User: What is the target, and where does the binder sit?

Model: It is a bacterial STAS domain-containing protein, possibly just one domain of it. The site is a largely nonpolar surface formed by a helix and neighboring loops. The structures are models, so every effect on binding is a prediction, not a measurement.

User: Here are the sequences.

Target: MITGMHLTPIGEGNVLLEPGEGLDASDPDAYLVEMIDRLQQLSARRLIYDLKSIPLIDTLYYEWLLSVNSMCQIAGIEMVVVNIRPPVAYNLALMIKETPPFGCALDVDGAREGNYTSRADFSS

Starting 77-residue minibinder: QSLEEEIAELERLLEENTEELVRLFAEASSASSSGSGEDEEEIMARLQQALDDFVAIYERYESAKRRLARARRRRQQ

Here is the predicted structure of the unmutated complex.
């Protein structure tokens, strides 16, 4: 169990991350190792980071998302952010100087389709 | 057009523009992985324009909401 987030396996190597009130984005080291260990225990191939419950993000939260993505990349896990609401999109529009390195989709179904499916995923 | 109708239209525009931003983020992430500099530069230009448009629409929406709140206070007097 990880304070401030809920990780739910939803099939096909997808794990849904739902952030909660106790998540302290200013202290990423407190979460990242335990989160990656849990994702590996779940045999995750994709982490779907759900922003539906997040009303606003600031630069610290964006840096946290970048840290999660970096750790996922090291572990061979693809990260996709979903359910960006217009106020959060506004926060992002003001902060972004370059393309986000993580994937984005409209919703969970889009995340399951967009960054996972390709012929490259097939064993030749 | 009433303020309520203007706000509803701006909300639709914000939802549509959020979806466009998400598509552009996805395209930009894919283009960066492919390593094509020309495609990436074009996608980044489209993304920057979409970001600028979104900010303008959002500020219009916030202004309309402030105007509606002011009008409602006048009706309560």
């Amino acid at each position: 169990m990880i304070t401030g987030m809920h990780l739910t396996p939803i099939g096909e190597g997808n794990v849904l991350l739902e952030p909660g009130e106790g998540l302290d984005a200013s202290d990423p080291d407190a979460y990242l190792v335990e989160m990656i260990d849990r994702l590996q225990q779940l045999s995750a191939r994709r982490l779907i980071y759900d922003l539906k419950s997040i009303p606003l993000i600031d630069t610290l939260y964006y840096e946290w998302l970048l840290s999660v993505n970096s750790m996922c990349q090291i572990a061979g896990i693809e990260m996709v952010v979903v359910n960006i609401r217009p106020p959060v999109a506004y926060n992002l529009a003001l902060m972004i100087k370059e393309t986000p390195p993580f994937g984005c989709a409209l919703d969970v179904d889009g995340a399951r389709e967009g960054n996972y499916t390709s012929r490259a995923d097939f064993s030749s | 057009q009433s303020l309520e109708e203007e706000i509803a239209e701006l909300e639709r525009l914000l939802e549509e523009n959020t979806e466009e931003l998400v598509r552009l983020f996805a395209e930009a992430s894919s283009a960066s992985s492919s390593g094509s500099g020309e495609d990436e530069e074009e996608i980044m230009a489209r993304l920057q324009q979409a970001l600028d448009d979104f900010v303008a629409i959002y500020e219009r929406y916030e202004s309309a909401k402030r105007r509606l709140a002011r009008a409602r206070r006048r009706r309560q007097q």

How are they arranged?

Model: Binder helix 1 runs from target Pro86 toward the loop spanning Thr99 to Leu106. Binder helix 2 lies against the target helix bearing Ala89, Tyr90 and Ala93. Throughout, residues mentioned below position 60 are the binder's, and the others are the target's. Each mutant is compared with the parent, the best design so far.

User: What does Ala26→Gly + Val55→Thr do? Ala26 grazes target Cys104, and Val55 packs against Tyr90.

Model: The modelled interface deteriorates sharply. Both new residues keep those contacts, but Thr18 leaves Ile84 and Glu59 loses its hydrogen bond to Tyr90. Glycine may loosen the helix, and threonine may be too polar here.

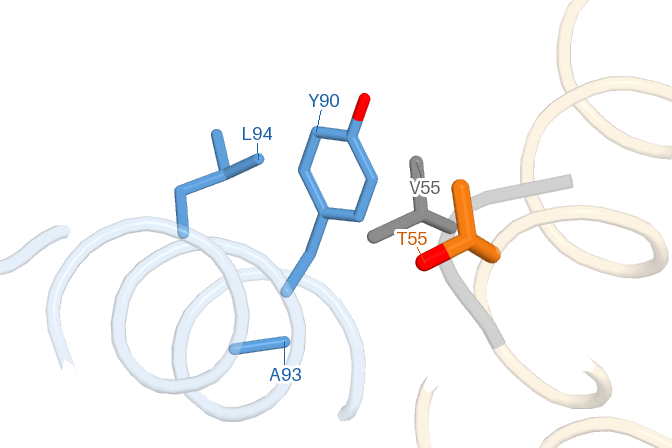
Val55→Thr near Tyr90, Ala93 and Leu94, with the old side chain gray, the new one orange and target residues blue. Dashes in these pictures mark polar contacts in a single prediction; the discussion ignores those that don't recur across predictions.

User: And Leu51→Trp + Tyr58→Trp? Leu51 rests on Ala93, and Tyr58 on Pro87 and Tyr90.

Model: This pair is computed to be highly unfavorable. No reliable binding arrangement emerges, perhaps because the rigid indole rings keep helix 2 from settling against the target.

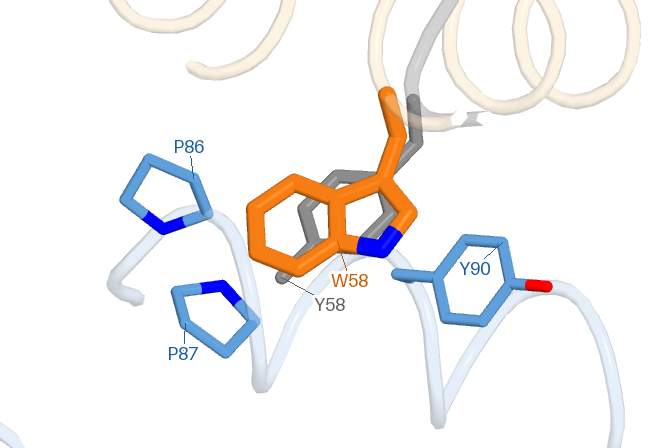
Tyr58→Trp beside target Pro86, Pro87 and Tyr90.

User: Val22 nestles among Ile84, Cys104, Ala105 and Leu106, while Val55 meets Tyr90. What about Val22→Phe + Val55→Phe?

Model: Expect a large reduction in predicted affinity. The binder's placement becomes uncertain. Val22 is closely surrounded, so a ring may not fit, though either mutation could be responsible.

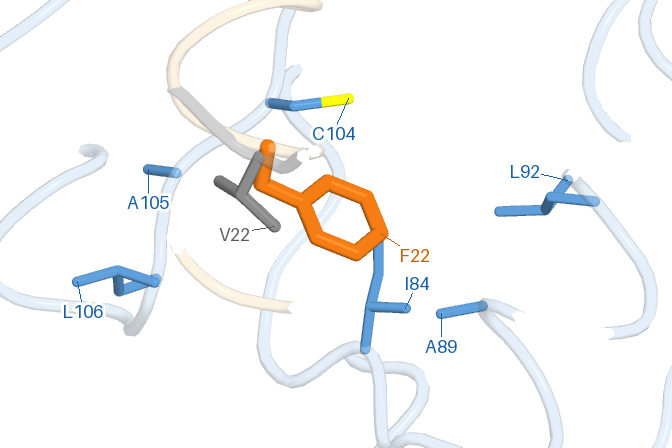
Val22→Phe overlaid on the parent's pose, near target Ile84, Cys104, Ala105 and Leu106.

User: Leu14 and Glu15 both touch Pro86. How does Leu14→Tyr + Glu15→Leu fare?

Model: The modelled interface deteriorates badly, and no dependable pose remains. Tyrosine and leucine can both pack against proline in principle, so the cause is unclear.

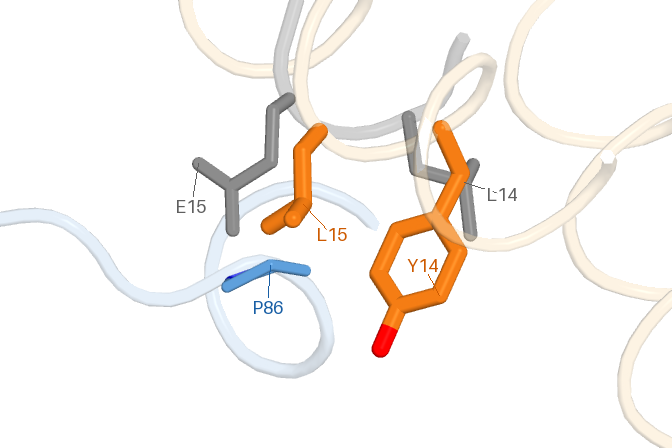
Leu14→Tyr and Glu15→Leu around target Pro86.

User: Take Leu14→Tyr + Ser29→Thr. Leu14 contacts Pro86, and Ser29 skims the loop from Pro100 to Gly103.

Model: That is expected to reduce affinity greatly, and the model cannot place the binder with confidence. Tyr14 is shared with the previous mutant, which casts suspicion on it without isolating it.

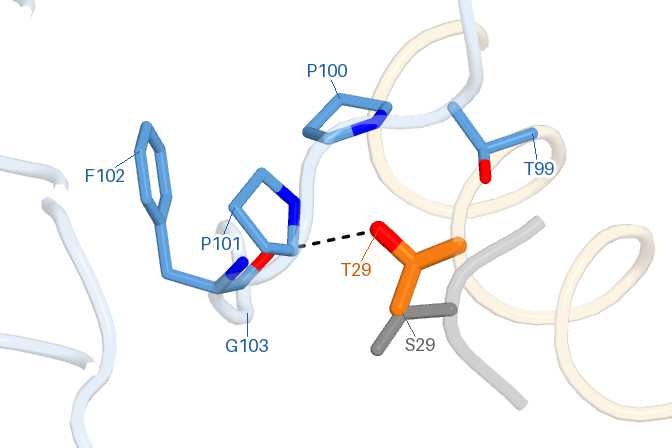
Ser29→Thr beside the target loop from Thr99 to Gly103.

User: What of Leu14→Pro + Phe25→Val? Leu14 sits on Pro86, and Phe25 on Ile96, Pro100 and Cys104.

Model: It is computed to be unfavorable. Pro14 still touches Pro86, and Val25 keeps Pro100 and Cys104 but not Ile96. Leu51 picks up Ile96, and Tyr58 gains Pro86. Proline lacks the backbone NH a helix needs, and valine is a modest helix former, so helix 1 may suffer.

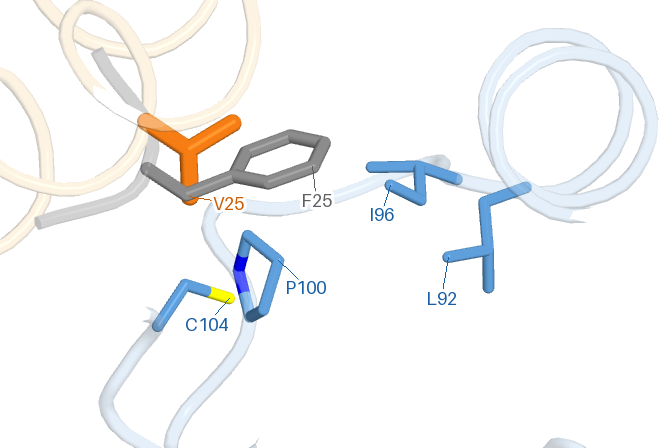
Phe25→Val among target Leu92, Ile96, Pro100 and Cys104.

User: Phe54 covers Pro86, Ala89 and Tyr90, and Tyr58 meets Pro87 and Tyr90. What happens with Phe54→Tyr + Tyr58→Leu?

Model: The modelled interface deteriorates severely, leaving no trustworthy pose. The added hydroxyl at 54 may be awkward against nonpolar partners, while position 58 gives up its ring.

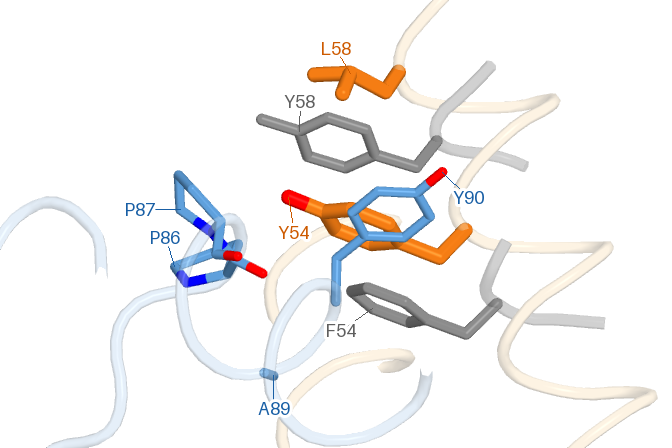
Phe54→Tyr and Tyr58→Leu facing target Pro86, Pro87, Ala89 and Tyr90.

User: How about Glu15→Met + Glu19→His, where the glutamates touch Pro86 and Leu106, respectively?

Model: These mutations are expected to reduce affinity. Met15 and His19 keep the same partners, so the contacts don't explain the decline.

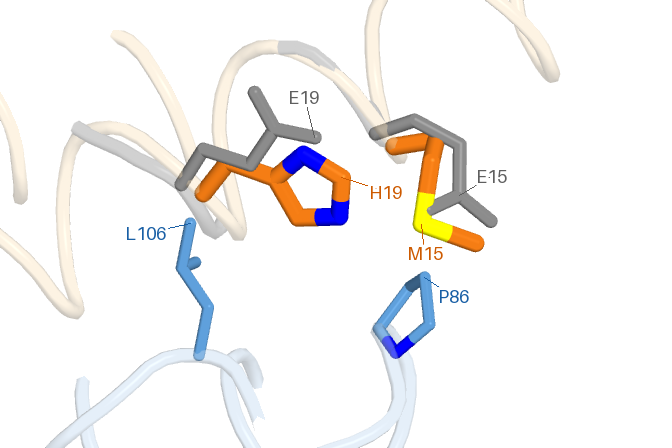
Glu15→Met and Glu19→His with target Pro86 and Leu106.

User: Tyr58 packs against Pro87 and Tyr90, and Glu59 hydrogen-bonds to Tyr90. What does Tyr58→Trp + Glu59→Gln give?

Model: The result is computed to be strongly unfavorable. Trp58 keeps both partners and adds Pro86, but Gln59 has no stable contact with the target. The lost hydrogen bond may matter, or tryptophan may fit poorly despite its wider reach.

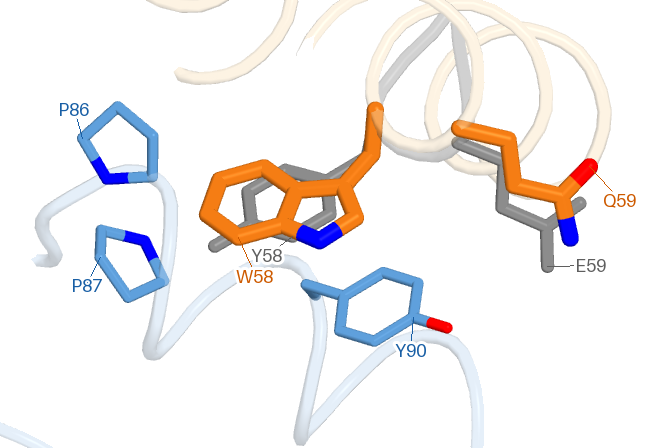
Tyr58→Trp and Glu59→Gln near target Pro86, Pro87 and Tyr90.

User: Consider Val22→Met + Val55→Met. Val22 sits between Ile84 and the Cys104 to Leu106 stretch, and Val55 is on Tyr90.

Model: A steep deterioration of the modelled interface follows, with no convincing pose. Methionine is nonpolar and flexible but longer than valine, suggesting that at least one position has little spare room.

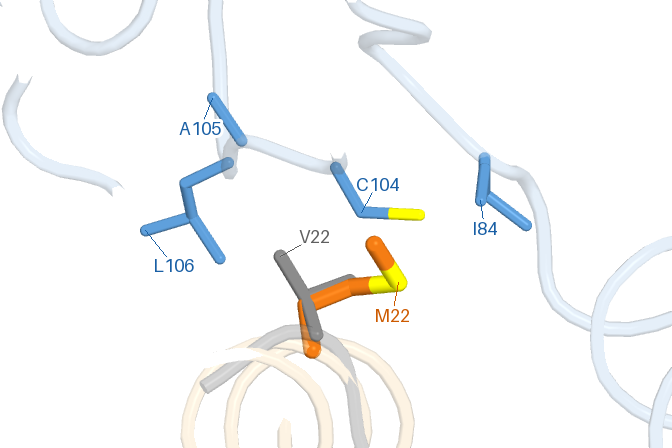
Val22→Met among target Ile84, Cys104, Ala105 and Leu106.

User: And Val22→Trp + Tyr58→His, with Val22 in that same niche and Tyr58 against Pro87 and Tyr90?

Model: This mutant is expected to reduce affinity substantially. Its docking is unresolved. Tryptophan probably overfills the niche, and histidine offers a smaller, more polar ring than tyrosine.

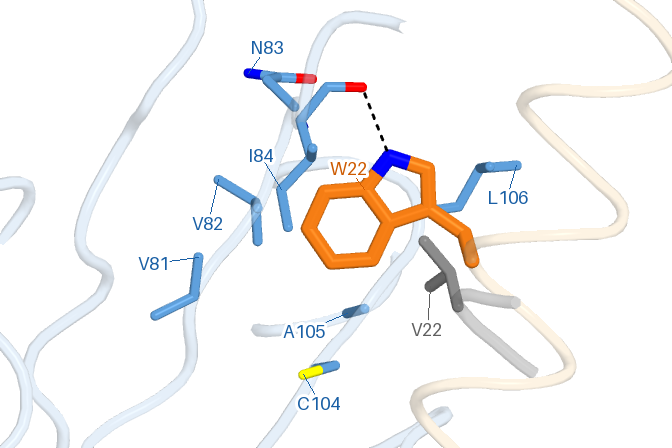
Val22→Trp near target Val81 to Ile84 and Cys104 to Leu106.

User: Glu15 leans on Pro86, and Val55 on Tyr90. What is predicted for Glu15→Met + Val55→Asn?

Model: It is computed to be very unfavorable, and no clear pose forms. Met15 retained its contact in an earlier mutant, so the likelier culprit is Asn55, which puts a polar amide at a nonpolar contact.

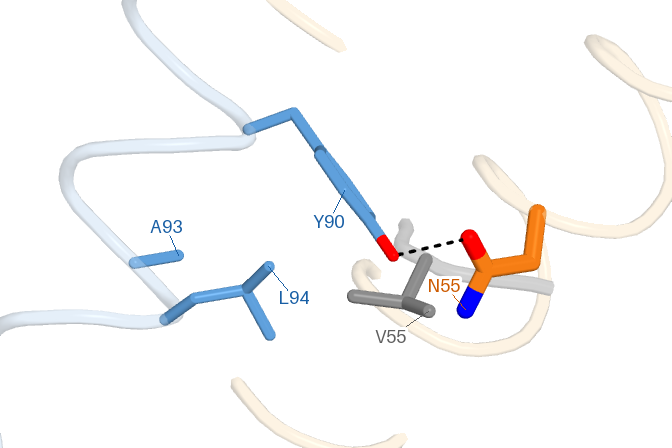
Val55→Asn beside target Tyr90, Ala93 and Leu94.

User: What about Phe25→Leu + Phe54→Leu? Phe25 touches Ile96, Pro100 and Cys104, and Phe54 touches Pro86, Ala89 and Tyr90.

Model: The modelled interface improves, and this mutant becomes the parent. Leu25 keeps Pro100 and Cys104, while Leu54 keeps only Ala89. Lost contacts don't explain a gain, but leucine favors helices and may let both sit more comfortably. Neither mutation can be credited alone.

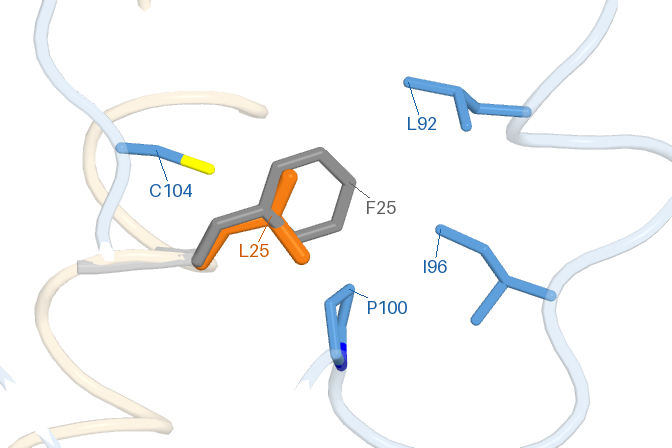
Phe25→Leu among target Leu92, Ile96, Pro100 and Cys104.

User: In this parent, Leu54 rests on Ala89, and Tyr58 on Pro87 and Tyr90. How does Leu54→Phe + Tyr58→Val compare?

Model: Affinity is expected to fall markedly, and the binder finds no definite position. The starting design accommodates Phe54, which points toward the loss of the Tyr58 ring, although Phe54 may contribute.

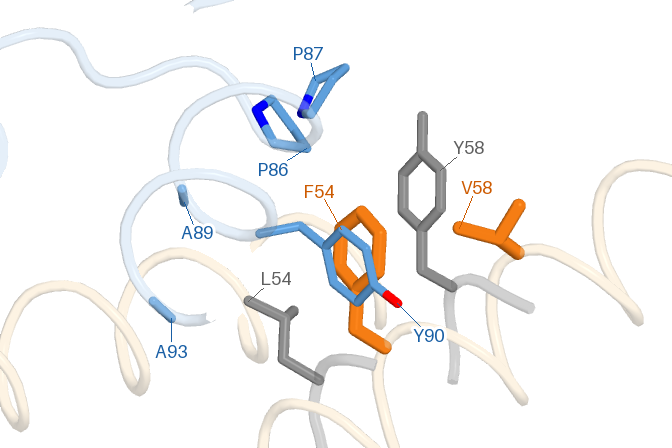
Leu54→Phe and Tyr58→Val opposite target Pro86, Pro87, Ala89, Tyr90 and Ala93.

User: Tyr58 has those same partners, while Glu59 now only brushes Tyr90. What does Tyr58→Lys + Glu59→Gln do?

Model: The modelled interface deteriorates greatly, with no credible pose. A flexible, charged lysine probably cannot replace a flat ring against proline and tyrosine, though Gln59 may share the blame.

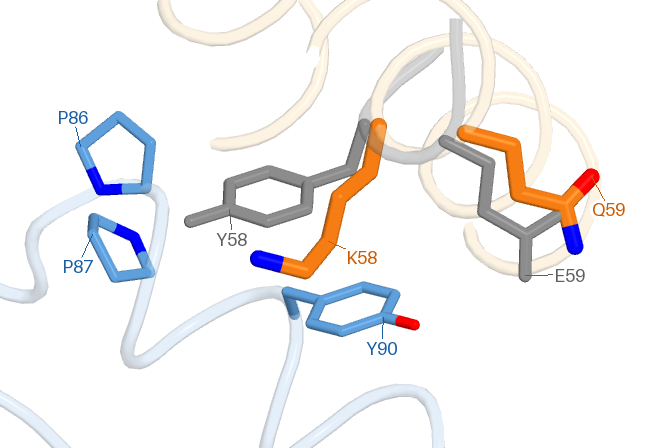
Tyr58→Lys and Glu59→Gln overlaid on the parent's pose, near target Pro86, Pro87 and Tyr90.

User: Leu21 packs against Ala89, and Ala26 lightly touches Cys104 and Tyr116. What about Leu21→Lys + Ala26→Leu?

Model: That combination is computed to be deeply unfavorable. The binding mode becomes uncertain. Lysine may bury a charge against Ala89, and leucine may crowd the space at 26.

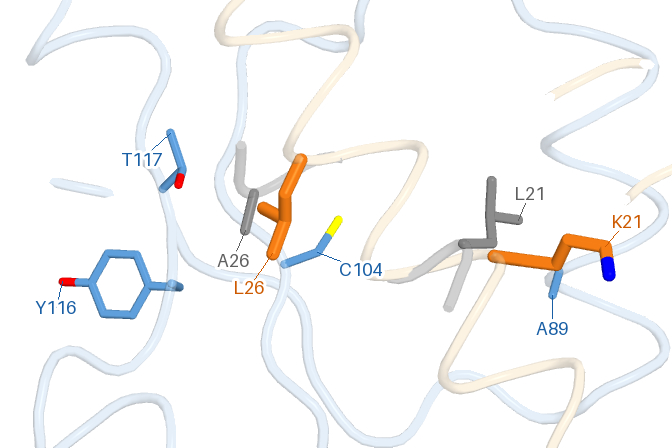
Leu21→Lys and Ala26→Leu with target Ala89, Cys104, Tyr116 and Thr117.

User: And Val22→Glu + Leu51→Val? Val22 still meets Ile84, Cys104, Ala105 and Leu106, and Leu51 meets Ala93.

Model: A major reduction in affinity is expected, and the model settles on no firm pose. A carboxylate is probably costly in that nonpolar niche, and valine may be too short at 51.

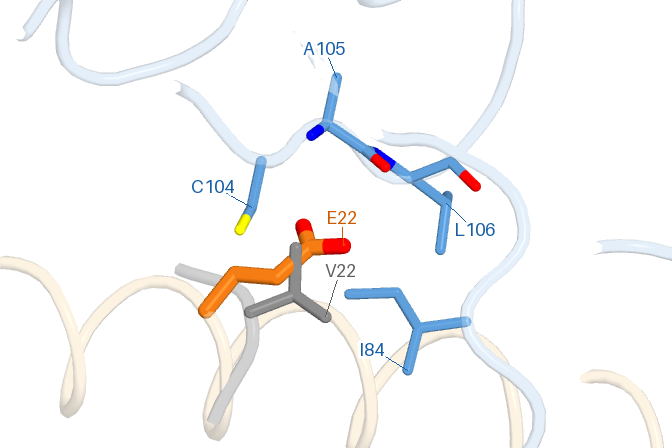
Val22→Glu among target Ile84, Cys104, Ala105 and Leu106.

User: Ser29 grazes the loop from Thr99 to Phe102, and Leu51 lies on Ala93. What happens with Ser29→Phe + Leu51→Arg?

Model: This is computed to be favorable, so both mutations carry forward. Phe29 packs against Pro101, Phe102, Gly103 and Tyr116. Arg51 lies along Ala93 and Ile96 and hydrogen-bonds to their backbones. The ring plausibly covers surface that serine leaves bare, while arginine's slender chain packs and delivers a polar tip to backbone carbonyls. Their separate contributions are unknown.

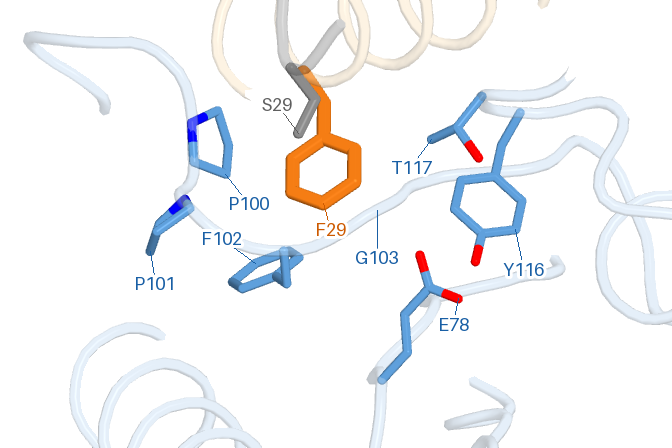
Ser29→Phe near target Pro100, Pro101, Phe102, Gly103 and Tyr116.

User: Which design is best overall?

Model: That one, carrying Phe25→Leu + Ser29→Phe + Leu51→Arg + Phe54→Leu. Its modelled interface is confidently placed and improves greatly on the start.

Final sequence: QSLEEEIAELERLLEENTEELVRLLAEAFSASSSGSGEDEEEIMARLQQARDDLVAIYERYESAKRRLARARRRRQQ

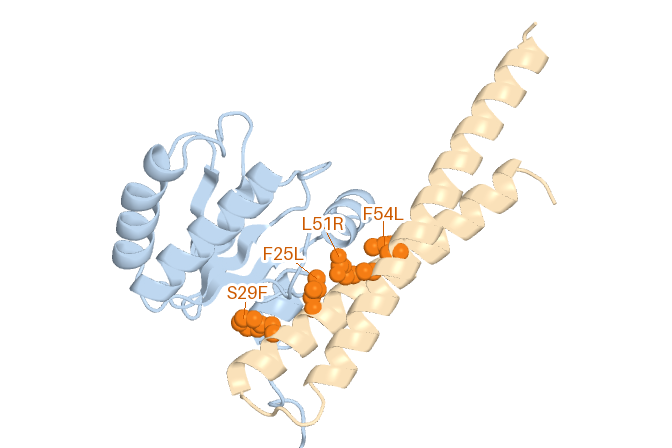
The final complex, with the target pale blue, the binder pale orange and side chains that differ from the start as orange spheres.

User: So what does this target want from a binder?

Model: The predictions favor well-fitted nonpolar packing with selective hydrogen bonds, though paired mutations make each position's preference an inference.

On helix 1, they favor compact Val22 among Ile84, Cys104, Ala105 and Leu106, leucine at 25 against Pro100 and Cys104, and an aromatic ring at 29 over Pro101 to Gly103 and Tyr116. Thr18 and Leu21 cover Ala89, Glu19 meets Leu106, and small alanines at 26 and 28 meet Tyr116 and Thr99.

On helix 2, they favor arginine at 51 reaching the Ala93 and Ile96 backbone, leucine at 54 on Ala89, and valine at 55 on Tyr90 and Leu94. Tyr58 lies against Pro87 and Tyr90, and Glu59 hydrogen-bonds to Tyr90.

They argue against bulk or charge at 22, larger or polar residues at 55, lysine at 21, replacing Tyr58 or Glu59, and proline or glycine within helix 1. Extra contact alone does not ensure better predicted binding.